# Nanobody variants against a bacterial DUF2853 family protein

The starting design was a 119-residue nanobody (VHH) modelled against a bacterial DUF2853 family protein. All structures and binding outcomes described here were computed, and none was measured experimentally.

Target sequence: MSKFDEKLATYEAALKKIDSKADMDLLRKVTKGLGPSIYNNDSNKVACSQKSEMERLVKNFCVKKLGVDQAAGEKAAAEVCAQYTERSKHRPVFYYLVVKNLGKESVYA

Starting nanobody: EVQLVESGGGLVQPGGSLTLSCAASGFSIINYVMAWYRQAPGKKRELVAGITALGWTAYMDSVKGRFTISRDNAKNSVYLQMNSLRAEDTAVYYCAALYDSGRRAYGYWGQGTLVTVSS

Numbering runs sequentially along each chain and follows no antibody scheme.

The nanobody's CDR2 lay across the target's helices, with W56 against target M54, E55, V58, E74 and A77, flanked by binder T52, A53, L54 and A58. From the framework, Y37 hydrogen-bonded to the backbone of target A82, and L47 rested on target A82 and Q83. Binder N31 in CDR1 and D100 in CDR3 hydrogen-bonded to S49 in a target loop. Salt bridges joined binder D100 to target K89 and binder R103 to target D42. This was the first working design.

## 1. L98A/Y99L

With L98A/Y99L in CDR3, predicted binding was much weaker than for the working design. Binder L98 had grazed target S49 and C81, while Y99 lay against S49. The variant could not be placed reliably. Both side chains shrank, which may have left the loop poorly supported, but their effects could not be separated.

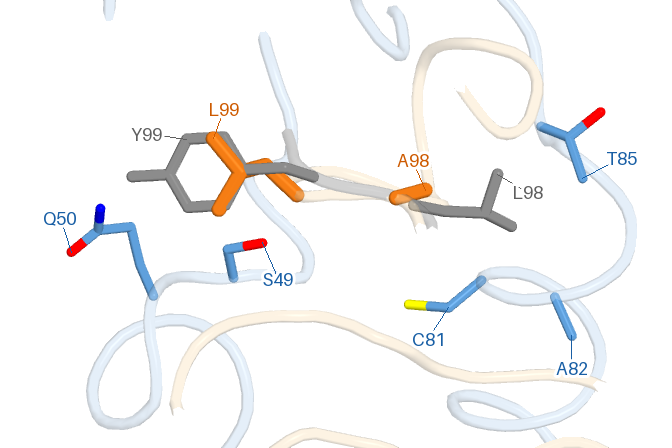
L98A/Y99L overlaid on the earlier pose near target S49, C81 and A82, with old side chains gray, new ones orange and target residues blue. These views use one predicted model apiece and draw its polar contacts as dashes; only those that persist from model to model count as bonds in the text.

## 2. L54R

The CDR2 mutation L54R underperformed badly in silico. The leucine had rested against K51 and E55 on a target helix, and no dependable pose emerged with arginine. Leucine can cover the hydrocarbon stems of such charged residues, whereas a longer, positive side chain may have been repelled by target K51.

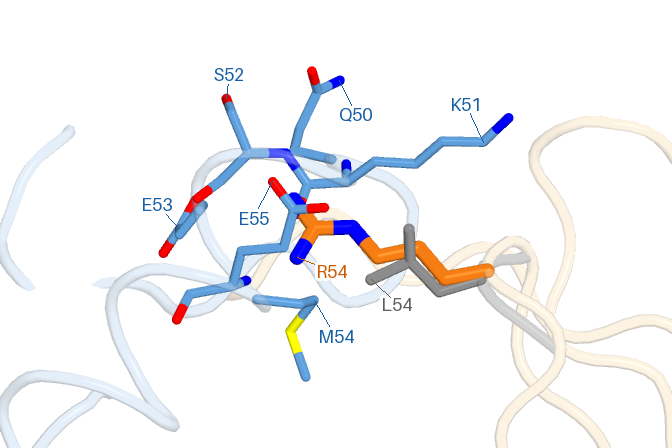
L54R overlaid on the earlier pose near target K51, M54 and E55.

## 3. L98E/G102Q

L98E/G102Q was expected to be a far weaker binder. Both CDR3 positions had made only light contact, L98 with target S49 and C81, and G102 with target K45, A47 and S88. The new contacts were uncertain. Burying a charge or losing glycine's backbone freedom could each have been responsible.

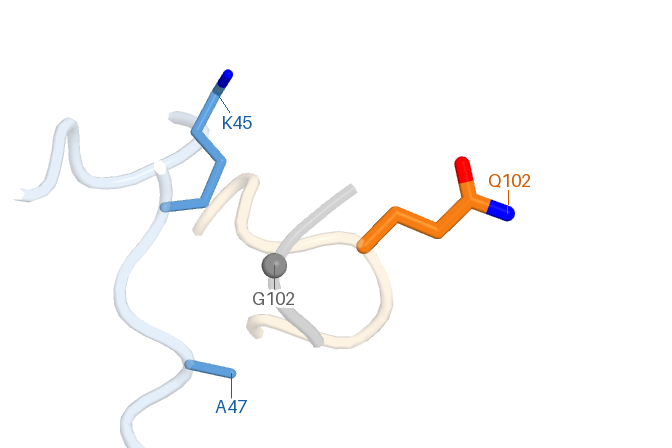
G102Q overlaid on the earlier pose beside target K45 and A47.

## 4. A58K

Predicted binding was much weaker with A58K. The small CDR2 alanine had fitted against a target helix at A78 and E79, and the lysine design had no reliable placement. Although target E79 offered an opposite charge, there was probably too little room for so long a side chain.

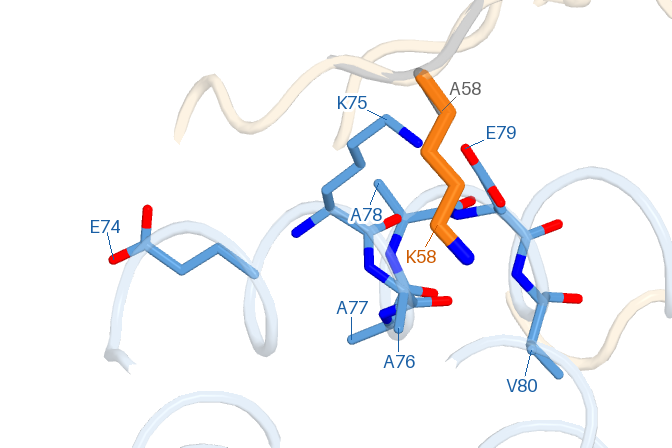
A58K overlaid on the earlier pose near target K75, A78 and E79.

## 5. W56P

W56P underperformed the working design by a wide margin in silico. The tryptophan had spanned target M54, E55, V58, E74 and A77, and the model gave no trustworthy arrangement without it. Proline cannot cover that much surface and may also have distorted CDR2.

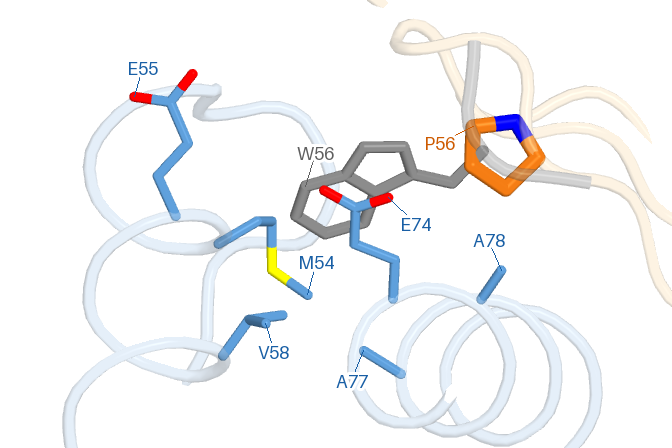
W56P with target M54, E55, V58, E74 and A77.

## 6. V33F/R103H

V33F/R103H left predicted binding about the same. In CDR1, V33 had touched target C48, whereas F33 met target A82. In CDR3, H103 replaced the salt bridge to target D42 with a hydrogen bond and leaned on target N41. These exchanges appeared to balance, and neither mutation was kept.

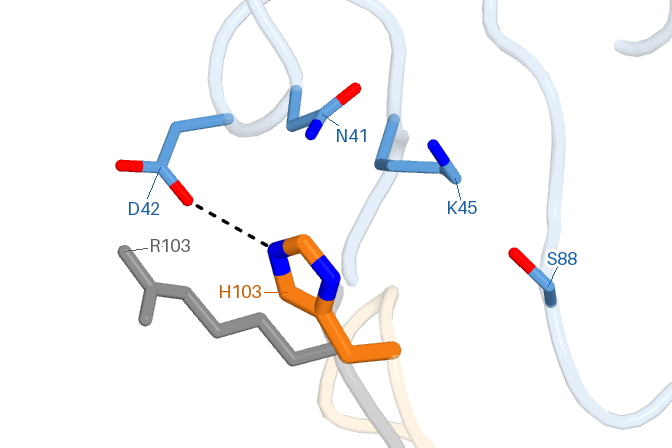
R103H with target N41, D42, K45 and S88.

## 7. W56F

The W56F design was expected to bind much more weakly. Its position on the target was uncertain, where tryptophan had bridged the helices bearing target M54 and A77. An aromatic ring alone was apparently insufficient, suggesting that the patch needed the breadth of tryptophan's fused rings.

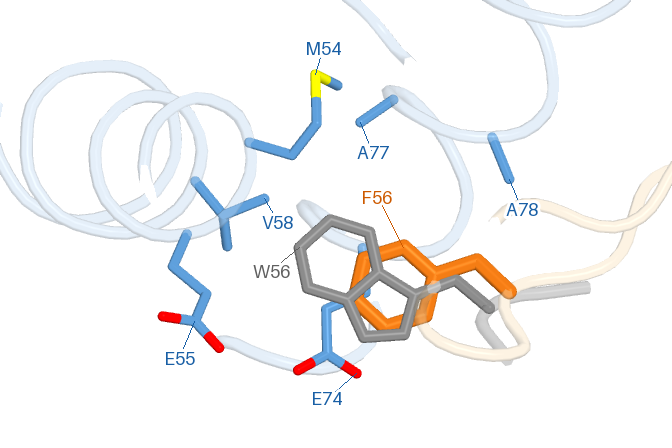
W56F with target M54, V58, E74 and A77.

## 8. Y99M

With Y99M, predicted binding was weaker. The CDR3 tyrosine had lain against target S49, and the methionine's contacts could not be assigned with confidence. A flat, rigid ring may suit this loop surface better than a flexible chain.

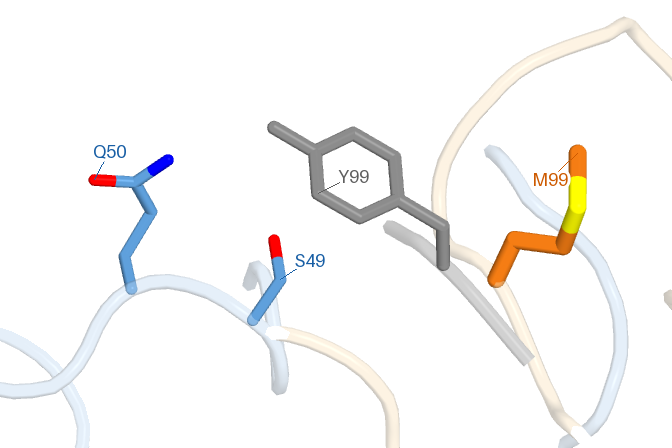
Y99M beside target S49 and Q50.

## 9. W56H

In silico, W56H underperformed severely. No well-defined binding mode replaced tryptophan's contacts around target M54, V58 and A77. Histidine is smaller and more polar, so, like proline and phenylalanine, it probably left part of this hydrophobic patch uncovered.

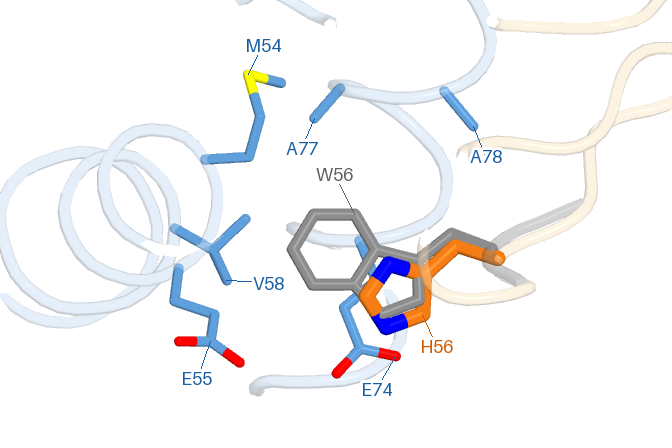
W56H overlaid on the earlier pose near target M54, V58 and A77.

## 10. T57W/A58G

T57W/A58G was expected to be a weaker binder. Despite its size, binder W57 only brushed target K75 and A78, as threonine had, while G58 loosened the contact with target A78 and E79. Binder D100 also rearranged its hydrogen bonds around target C48 and S49 and met target A47. Losing the alanine methyl was a plausible cost, though it was not tested alone.

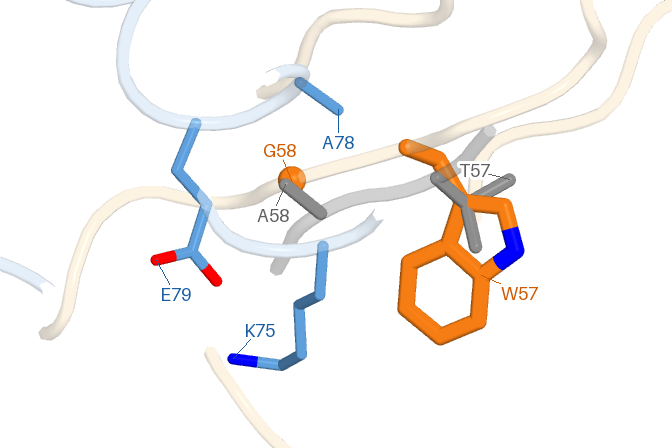
T57W/A58G with target K75, A78 and E79.

## 11. V33W/W56S

Predicted binding was far weaker for V33W/W56S. Binder V33 had contacted target C48 and W56 had covered the helical patch, but this variant had no credible pose. Removing W56 could have sufficed, given the single mutations there, so the effect of W33 remained unknown. The starting sequence was still the working design.

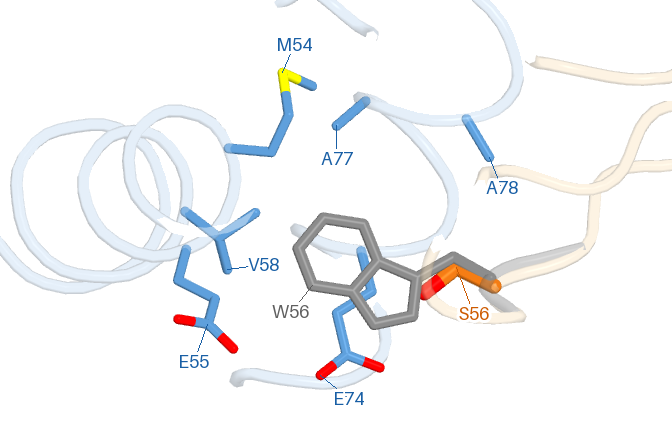
W56S overlaid on the earlier pose near target M54, E55, V58 and A77.

## 12. S101D

S101D strongly outperformed the working design in silico. The CDR3 serine had only skimmed target A47 and Q50, whereas aspartate settled against Q50. Elsewhere, binder V33 shifted from target C48 to A82, and binder R103 lost its salt bridge to target D42. A closer fit of the polar side chain against the target loop may have outweighed that loss. S101D was carried forward.

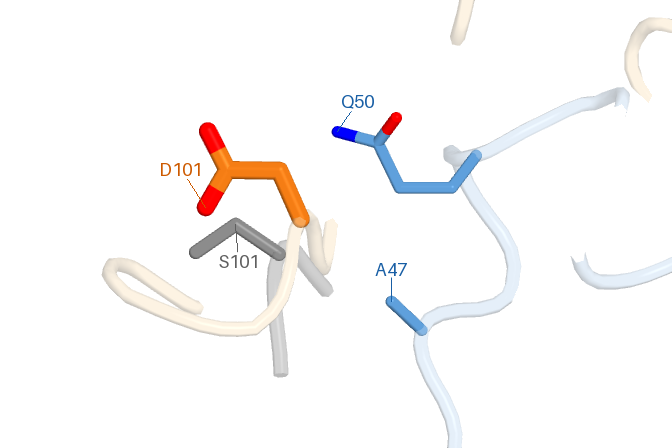
S101D beside target A47 and Q50.

## 13. N31D/Y32F

Adding N31D/Y32F in CDR1 made predicted binding stronger. Binder D31 kept asparagine's backbone hydrogen bond to target S49, and neither ring at position 32 touched the target consistently. The contacts therefore did not explain the gain, and neither mutation could be credited alone. Both joined S101D in the working design.

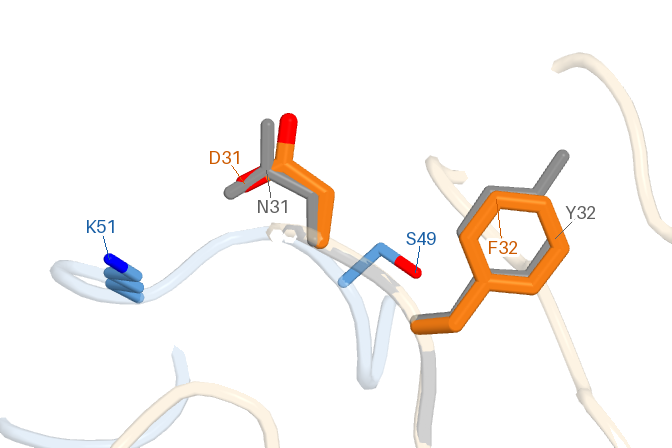
N31D/Y32F with target S49 and K51.

## 14. T52Y/D101Y

T52Y/D101Y was expected to bind far more weakly than the updated working design. Binder T52 had sat against target A78, and D101 against target Q50. With both tyrosines present, the complex could not be modelled confidently. Either bulky ring may have crowded a site that suited a short side chain.

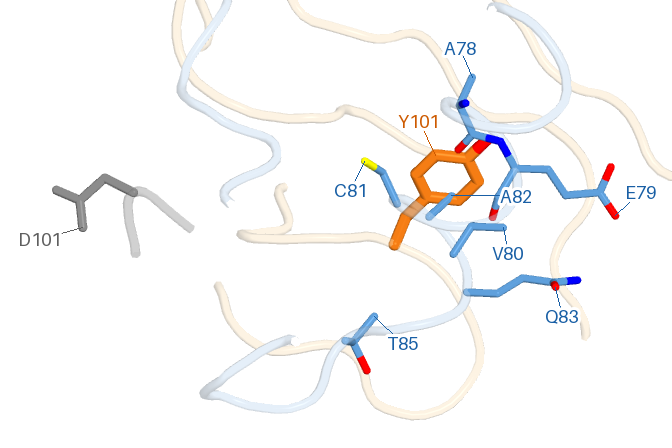
D101Y overlaid on the earlier pose, with target A78, C81, A82 and T85 drawn.

## 15. D101E

The conservative mutation D101E underperformed in silico. Aspartate's close contact with target Q50 gave way to glancing contacts with target A47 and Q50. Binder D100 gained contact with target A47, and binder R103 regained its salt bridge to target D42, without making up the difference. Since the charge was unchanged, side-chain length seemed to matter, and D101 stayed.

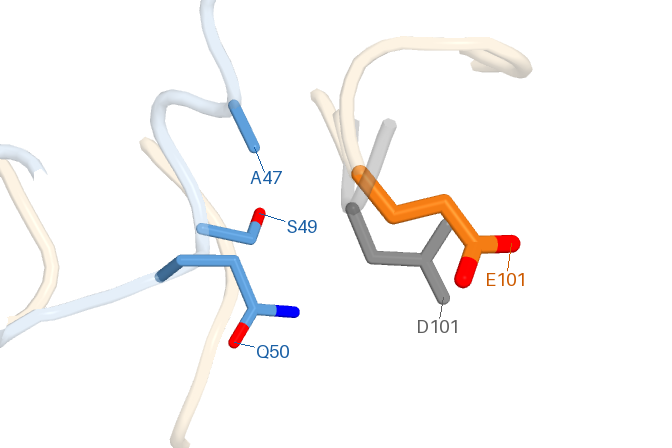
D101E beside target A47, S49 and Q50.

## 16. G107N

G107N was expected to be a stronger binder. The CDR3 glycine had made no lasting target contact, whereas asparagine hydrogen-bonded to the backbone of target T85. Loops often leave backbone groups free for a polar partner, and this extra anchor probably explained the gain. G107N entered the working design.

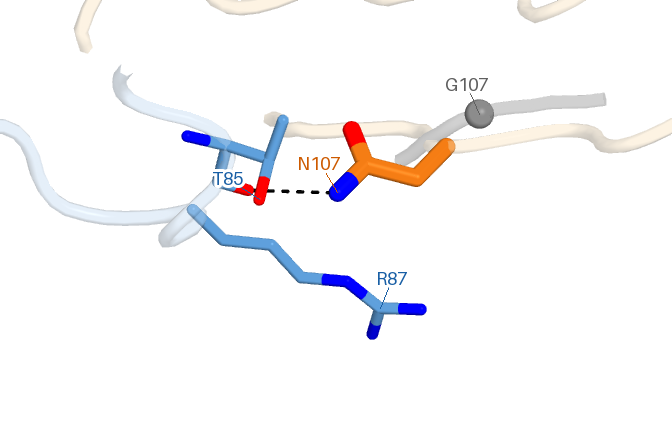
G107N with target T85 and R87.

## 17. Y99F

Predicted binding was essentially unchanged by Y99F. Phenylalanine lay against target S49 just as tyrosine had. Together with the methionine result, this suggested that the ring mattered and the hydroxyl was dispensable. The working design kept Y99.

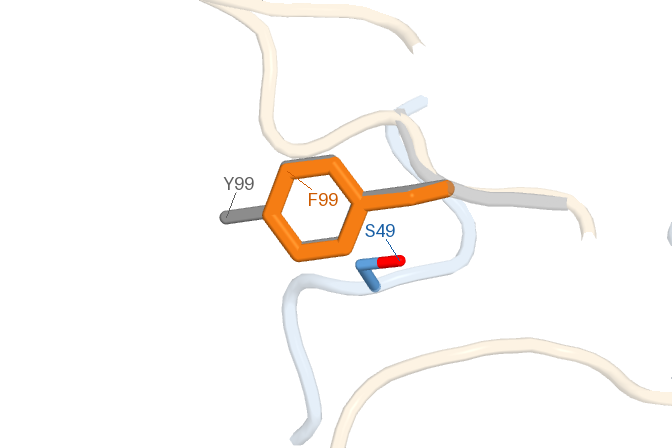
Y99F beside target S49.

## The best design and what the predictions favor

The highest-ranked design was N31D/Y32F/S101D/G107N. Its interface was modelled with confidence, and its predicted binding was much stronger than that of the start.

Final sequence: EVQLVESGGGLVQPGGSLTLSCAASGFSIIDFVMAWYRQAPGKKRELVAGITALGWTAYMDSVKGRFTISRDNAKNSVYLQMNSLRAEDTAVYYCAALYDDGRRAYNYWGQGTLVTVSS

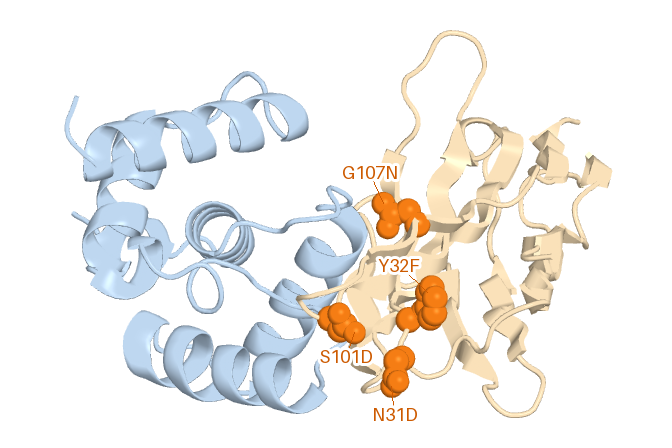
The whole final complex, with the target pale blue, the binder pale orange and side chains that differ from the start shown as orange spheres.

Against the target's helices, the predictions favor tryptophan at binder position 56, leucine at 54 and a small alanine at 58. Binder Y37 and L47 also met the helical surface around target A82, but were never varied.

Along the target's loops, they favor short polar side chains: aspartate at binder position 101 against target Q50, and asparagine at 107 reaching the backbone of target T85. An aromatic ring suits binder position 99, and D31/F32 was favored as a pair. Binder D100, also never varied, tied into the backbone of target C48 and S49 and paired with target K89. The salt bridge to target D42 appeared dispensable.

The predictions argue against shrinking binder W56, placing long positive side chains at 54 or 58, removing the ring at 99, or lengthening the aspartate at 101. Replacing binder T52 or L98 also looked risky, although those mutations were only tried alongside others.